# A nanobody against an Archaeoglobus DUF2383 protein

The starting design was a 116-residue nanobody set against a largely helical face of a DUF2383 domain-containing protein from Archaeoglobus sp. Nothing was measured: all structures and binding outcomes are computational predictions.

Target sequence: MPTLIISFIVEAEEKIAGCLESLAEVRGDAKDELKKIAEECRNDAKQLERIFKETVVELSLEPLEGFDVVSLRTEIEGLLNSKDKVTGLTEVLSKHEKLYTSFSKSISSISPETSMQLKKMLRKKEKHKKYLESLK

Starting design: QVQLQESGGGLVQPGGSLRLSCAASGDISNLHAVGWYRQSPGKQRELVATIIYWPSGPHVYSVKGRFTISRENAKNAWYLQMNSLKPEDTGVYYCHALDRDARHSWGQGTQVTVSS

Folding the sequences together gives this model.
Amino acid sequence: MPTLIISFIVEAEEKIAGCLESLAEVRGDAKDELKKIAEECRNDAKQLERIFKETVVELSLEPLEGFDVVSLRTEIEGLLNSKDKVTGLTEVLSKHEKLYTSFSKSISSISPETSMQLKKMLRKKEKHKKYLESLK
Amino acid sequence: QVQLQESGGGLVQPGGSLRLSCAASGDISNLHAVGWYRQSPGKQRELVATIIYWPSGPHVYSVKGRFTISRENAKNAWYLQMNSLKPEDTGVYYCHALDRDARHSWGQGTQVTVSS
């Protein structure tokens, strides 16, 4: 199981949640829903940590093919620090969906149950992204 | 970048013990994992033990119960305690670090030979 991709996804969920919480403080019209989405991101991070602990039997320290962590981290940090936080969050969620898709595919033969849990989280990201697009 | 230096290898009889040491220098503030690999004659390099700090570490893993990895809190060093050594444990042992940017760092290796 590629430990770096899980670590990066957890890091991104926490950064996304922090950005949503900051946005909630300046968008009173959307405050409650933004805080709810942030809480869901933090809960997903906790669930990913549990998945890591439960499926660590075959460790891989090699990066996943096509995963450039340096470039992706730089892009996500830039987007989350942009002046237009709604657009930045929307674009980060699109990149995050790709990570969930890649991870779900990579684990599907080892743990179909875990792959299904990741797909459920992915559907949540799609809903979060649609809500953010409605705030533009 | 992290630079790594192993020590503690050598010749030991079956049933004996060795403690390998890894001294690290450079930027160790961003590590994802530290560990030990080995390369036995005619085989590929393989993971022996690791400490993974993310997510919410540390998570300690060792391929064999006879081998224990540890890291000193106040020092840039980690260790491999190898007990009940067998001839099949013969090989070159490398300390390893992996940072959160997917950069691998390797020592030059230390020879461990288990023979009567």

Numbering runs sequentially along each chain, not by an antibody scheme. In the binder's CDR1, His32 hydrogen-bonded to target Thr3 and rested against Leu4. In CDR2, Pro55 lay among target Ile6, Ser7, Val10, Glu49 and Phe52, while binder Ile52 and His59 also met that phenylalanine. In CDR3, Arg100 and Asp101 formed salt bridges with target Glu11 and Arg73, respectively.

A script chose the mutations. Each trial was built on, and compared with, the best design so far, called the template.

## CDR3 and its neighbouring loops

Trial 1 evaluated A102P, which was predicted to hurt binding severely. Binder Ala102 had only grazed target Leu4 and Val69, yet with proline the complex could not be modelled reliably. Proline restricts the backbone and removes an amide hydrogen, so it may have distorted CDR3.

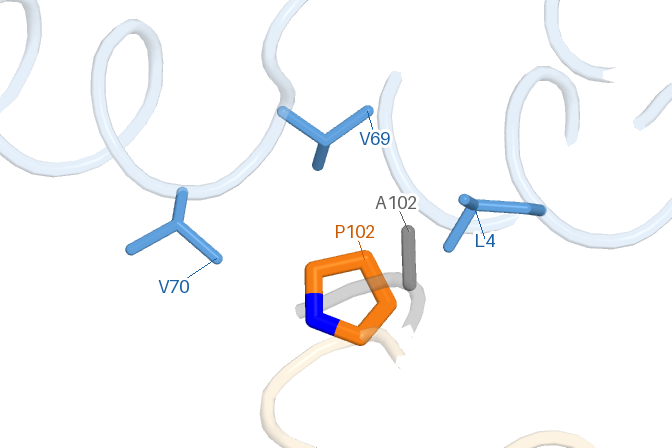
A102P near target Leu4, Val69 and Val70, with the old side chain gray, the new one orange and target residues blue. Each close-up shows one of several predicted models, with close polar atoms joined by dashes; a bond that most other predictions lack is treated as absent in the text.

With I52F and R100Q engineered in for trial 2, the target was expected to find the binder a much looser partner. Binder Ile52 had touched target Phe52. Binder Arg100 had paired with target Glu11 and made a backbone hydrogen bond to the like-charged Arg73. No dependable pose emerged, and the effects of added bulk and lost charge could not be separated.

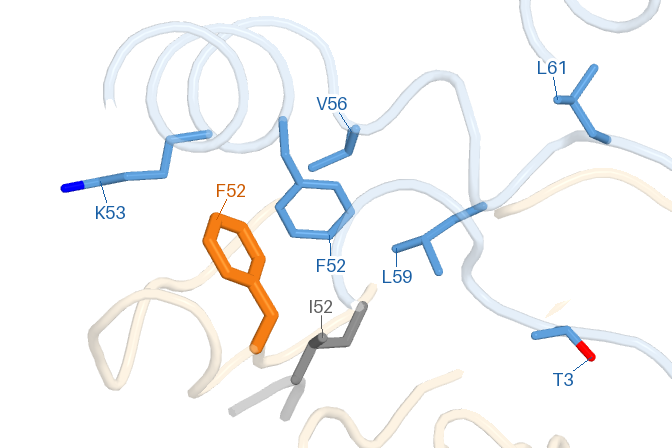
I52F among target Thr3, Phe52, Leu59 and Leu61.

In trial 3, D101I and A102F sharply reduced predicted affinity. Binder Asp101 had lain against target Val70 and paired with Arg73, while binder Ala102 made little contact. The variant had no convincing placement. Isoleucine cannot keep the salt bridge, but the bulky phenylalanine could also have been responsible.

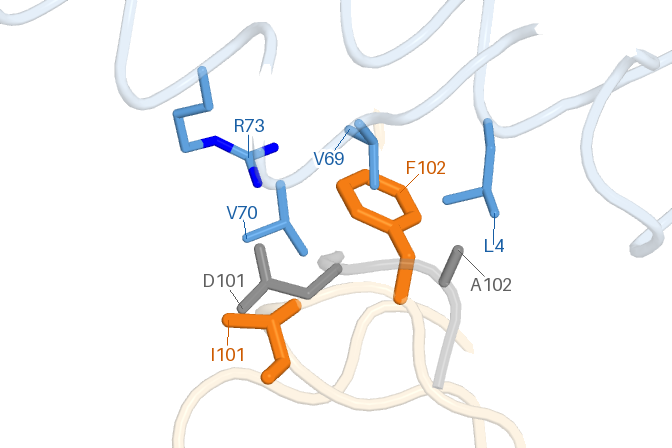
D101I and A102F laid onto the template's pose, with target Leu4, Val69, Val70 and Arg73.

## Along the target's first helix

Binding was evaluated in trial 4 for H32Y, which hurt it in the model. Binder Tyr32 kept contact with target Leu4 and reached Ser7, but lost histidine's hydrogen bond and packing with Thr3. New contacts from binder Thr50 to target Leu61 and binder His104 to target Pro63 evidently did not compensate.

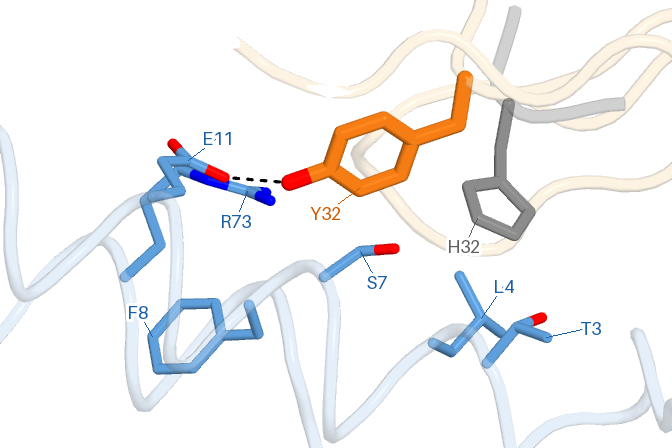
H32Y beside target Thr3, Leu4 and Ser7.

Trial 5 introduced P55V and A102K, making the binder a far looser predicted partner. Binder Pro55 had nestled between the target's first helix and its Glu49 and Phe52, whereas binder Ala102 sat at the fringe of target Leu4 and Val69. The resulting pose was too uncertain to read. Either a less rigid CDR2 or a charge near hydrophobic residues might have been costly.

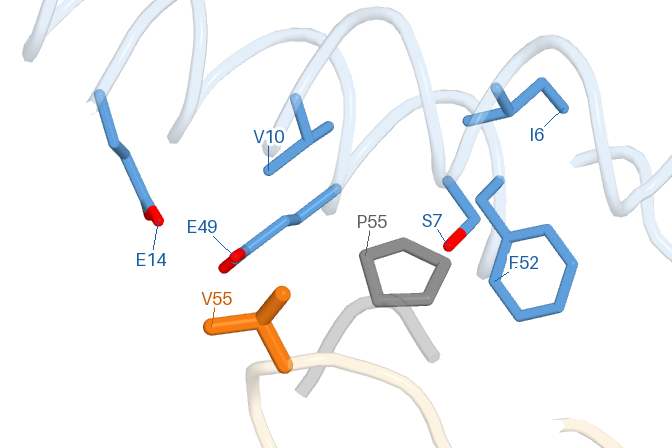
P55V laid onto the template's pose, with target Ile6, Ser7, Val10, Glu49 and Phe52.

The H32Q mutation of trial 6 greatly reduced computed affinity. No trustworthy complex remained in which to check the former contacts with target Thr3 and Leu4. Glutamine can hydrogen-bond and tyrosine has a ring, so both results suggested that this site suited histidine's particular size and bonding geometry.

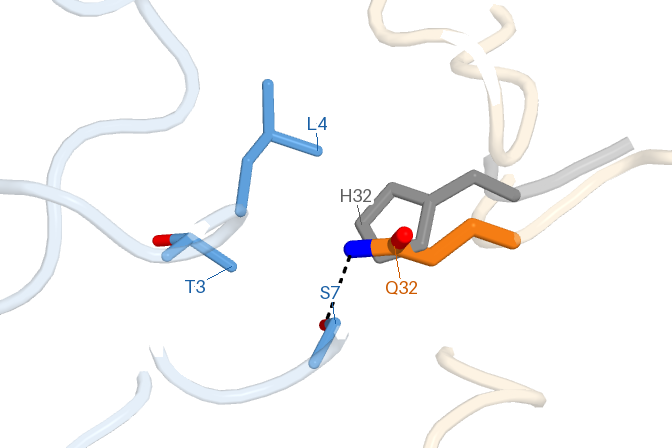
H32Q with target Thr3, Leu4 and Ser7.

## CDR2 and the surface around target Glu49 and Lys53

Trial 7 tested S56E, still on the starting design, and it was predicted to help binding. Binder Ser56 had brushed target Glu49 and Lys53, and Glu56 made no persistent contact. Nearby, binder Trp54 settled onto target Ile6, Ser7 and Val10, while binder Pro55 left Val10. The benefit may therefore have come indirectly, through a shift of the loop. S56E entered the template.

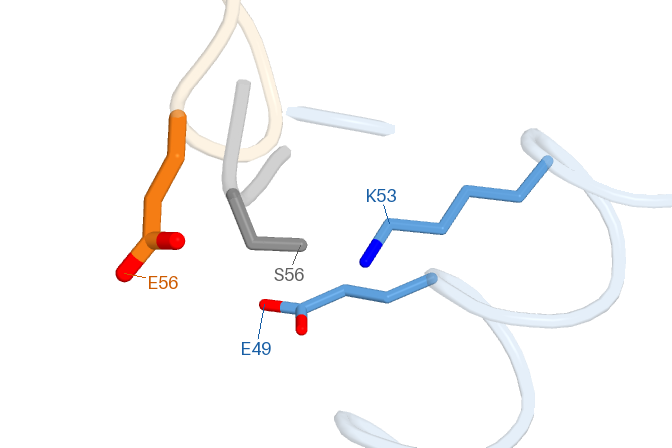
S56E near target Glu49 and Lys53.

Given P55Y and H104R in trial 8, the target was expected to find the binder a tighter partner. In the template, Pro55 had touched target Glu49, Phe52 and Lys53. Tyr55 instead reached target Val10 and Glu14, hydrogen-bonding to Glu14 and, through its backbone, to Glu49. Tyrosine's ring and hydroxyl suit such neighbouring nonpolar and acidic residues. Binder His104 had skimmed target Leu61, Glu62 and Pro63, whereas Arg104 hydrogen-bonded to the Leu61 backbone.

Binder Ile52 and Trp54 also gained contact with target Thr3, although Trp54 left target Val10, and binder Ile52 and His59 left target Phe52. Neither mutation could be credited alone, and both were carried forward.

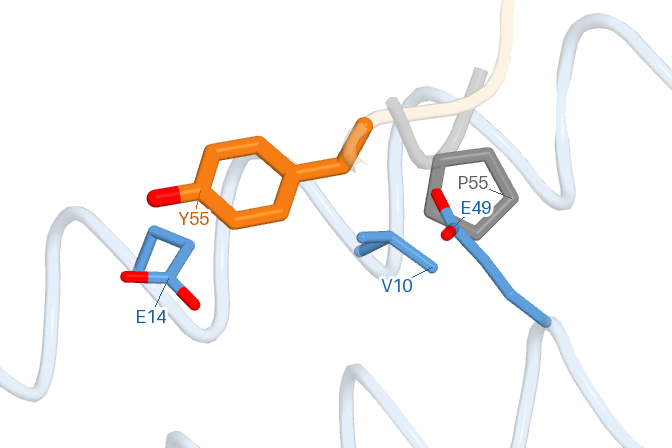
P55Y with target Val10, Glu14 and Glu49, the old binder laid onto the new pose.

In trial 9, H59W enhanced modelled affinity. Binder His59 had rested only on target Lys53. Trp59 kept that contact and extended to target Leu59, its broad indole plausibly burying more nonpolar surface. Binder Thr50 gained packing with target Leu61, while binder Arg104 lost its hydrogen bond there. H59W joined the template.

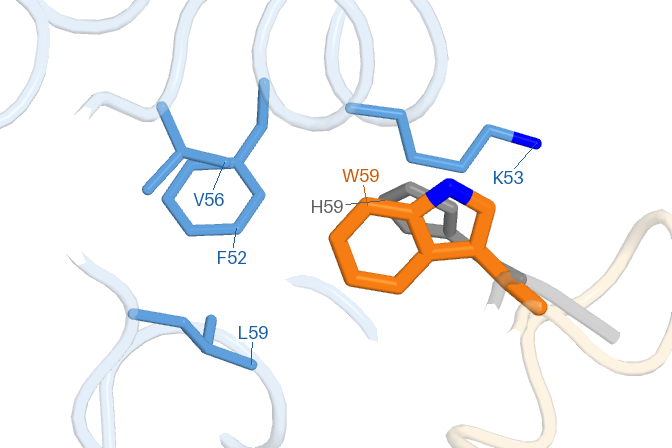
H59W among target Phe52, Lys53, Val56 and Leu59.

Trial 10 evaluated Y53F with Y55D, which badly hurt predicted binding. Binder Tyr53 had scarcely met target Ser7, but binder Tyr55 had engaged target Val10, Glu14 and Glu49. Neither replacement held a stable contact. Binder Arg104 regained its bond to target Leu61, but hydrogen bonds from binder Tyr37, Glu56 and Tyr61 to target Glu62, Glu49 and Leu59, respectively, disappeared. A short acid near target glutamates seemed the likelier cause, though it was not tested alone.

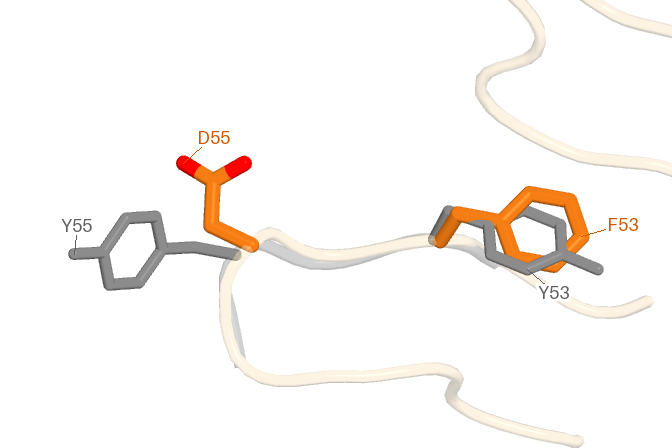
Y53F and Y55D, the old binder laid onto the new pose, with no target residue near enough to draw.

With W59Y in trial 11, the binder became a looser partner in the model. Binder Tyr59 kept target Lys53 but exchanged Leu59 for Phe52. Binder Ala33 and Arg104 picked up contacts with target Leu61, while binder His32, Tyr37 and Tyr55 lost hydrogen bonds to target Leu4, Glu62 and Glu14, respectively. Like histidine, tyrosine appeared too small to span target Lys53 and Leu59.

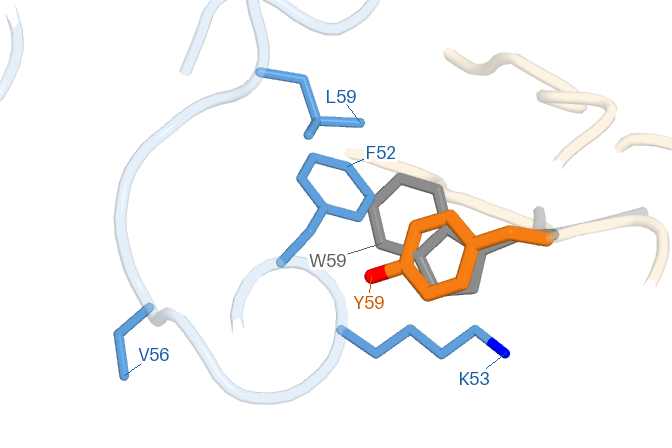
W59Y among target Phe52, Lys53, Val56 and Leu59.

## Binder position 52 and the charged residues of CDR3

The I52L and R100S mutations of trial 12 steeply reduced expected affinity. By now binder Ile52 lay against target Thr3, and binder Arg100 hydrogen-bonded to target Ser7 and, through its backbone, Arg73. The variant could not be placed with confidence. Serine's short reach, leucine's different branching or both may have mattered.

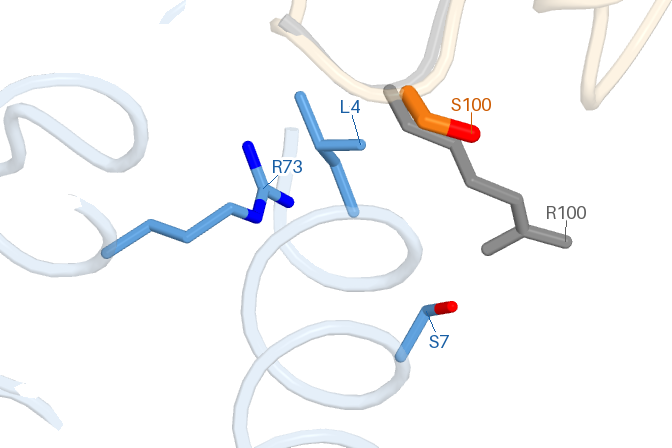
R100S laid onto the template's pose, with target Leu4, Ser7 and Arg73.

Trial 13 examined I52Y alone, which was computed to hurt binding greatly. Binder Tyr52 retained isoleucine's contact with target Thr3 and added Phe52 and Leu59, and binder Tyr37, Trp54 and Glu56 gained packing too. However, binder His32 and Tyr37 lost hydrogen bonds to target Leu4 and Glu62, and binder Thr50 left target Leu61. The larger ring may have won its contacts by disturbing the surrounding fit.

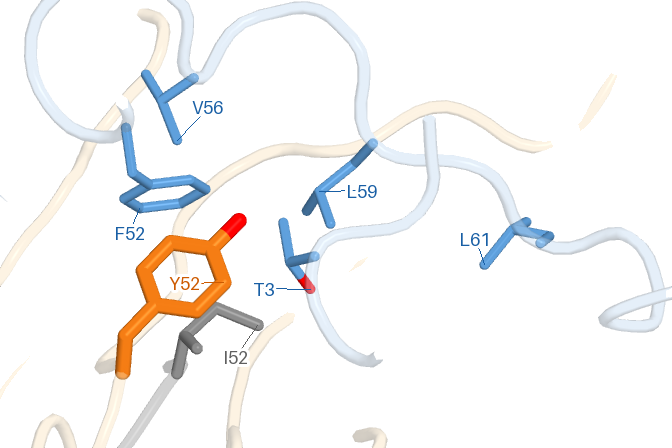
I52Y among target Thr3, Phe52, Val56, Leu59 and Leu61.

With D99V in trial 14, the target was predicted to find the binder a far looser partner. Binder Asp99 had made only glancing contact with target Leu4, yet valine left no reliable pose. The contacts did not explain this, though the aspartate may have supported CDR3's shape.

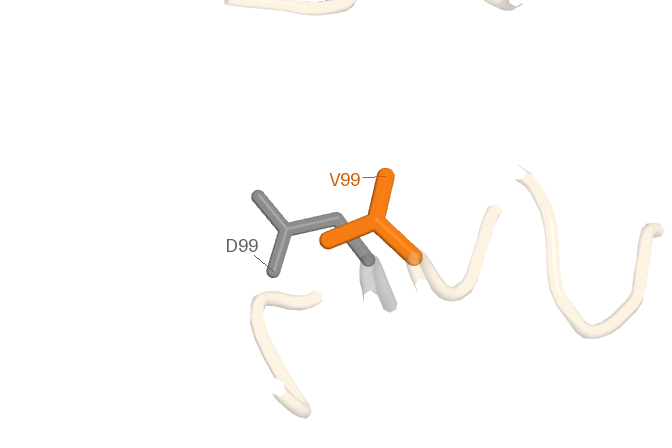
D99V, with no target residue close enough to be shown.

In trial 15, R100Y and R104L strongly reduced predicted affinity. Binder Arg100 had bonded to target Ser7 and Arg73, and binder Arg104 had formed a salt bridge with target Glu62. No credible complex was obtained. Removing these long, charged side chains probably cost polar interactions, but their separate contributions remained unknown.

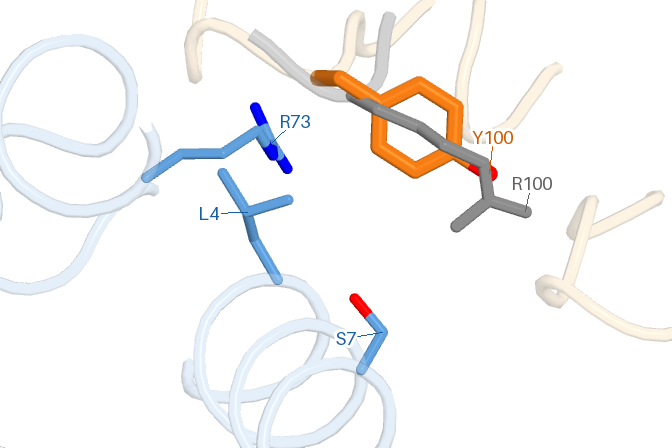
R100Y near target Leu4, Ser7 and Arg73.

## The whole interface

The best design was the template from trial 9, carrying S56E, P55Y, H104R and H59W. Its predicted binding was far better than the starting design's, and its interface was modelled with confidence.

Final design: QVQLQESGGGLVQPGGSLRLSCAASGDISNLHAVGWYRQSPGKQRELVATIIYWYEGPWVYSVKGRFTISRENAKNAWYLQMNSLKPEDTGVYYCHALDRDARRSWGQGTQVTVSS

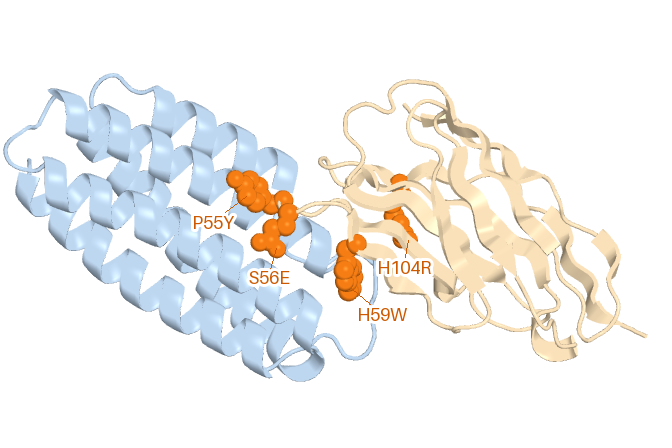
The final complex, with the target pale blue, the binder pale orange and side chains that differ from the start as orange spheres.

The predictions favored a CDR2 with aromatics in particular places. Binder Trp54 spread across target Thr3, Ile6, Glu49, Phe52 and Lys53. Binder Tyr55 offered a ring to target Val10 and a hydrogen bond to Glu14, and binder position 59 did best with tryptophan spanning target Lys53 and Leu59. Glutamate was preferred to serine at binder position 56, where it ultimately paired with target Arg50 despite lying near Glu49.

Around that core, the favored design kept histidine at position 32 against target Thr3 and Leu4, and isoleucine at position 52 against target Thr3. Its CDR3 stayed charged, with Arg100 bonding to target Ser7, Asp101 pairing with target Arg73, and Arg104 with target Glu62. Binder Tyr37, Leu47, Thr50 and Tyr61 held the target loop from Leu59 to Glu62, although they, like Trp54, were never varied.

As single mutations, the predictions disfavored tyrosine or glutamine at binder position 32, tyrosine at 52 or 59, valine at 99 and proline at 102. Paired mutations argued less directly against an acid at 55 and against stripping CDR3 of its charges. Overall, they favored added packing that preserved the hydrogen bonds to target Thr3, Leu4, Glu14 and Glu62.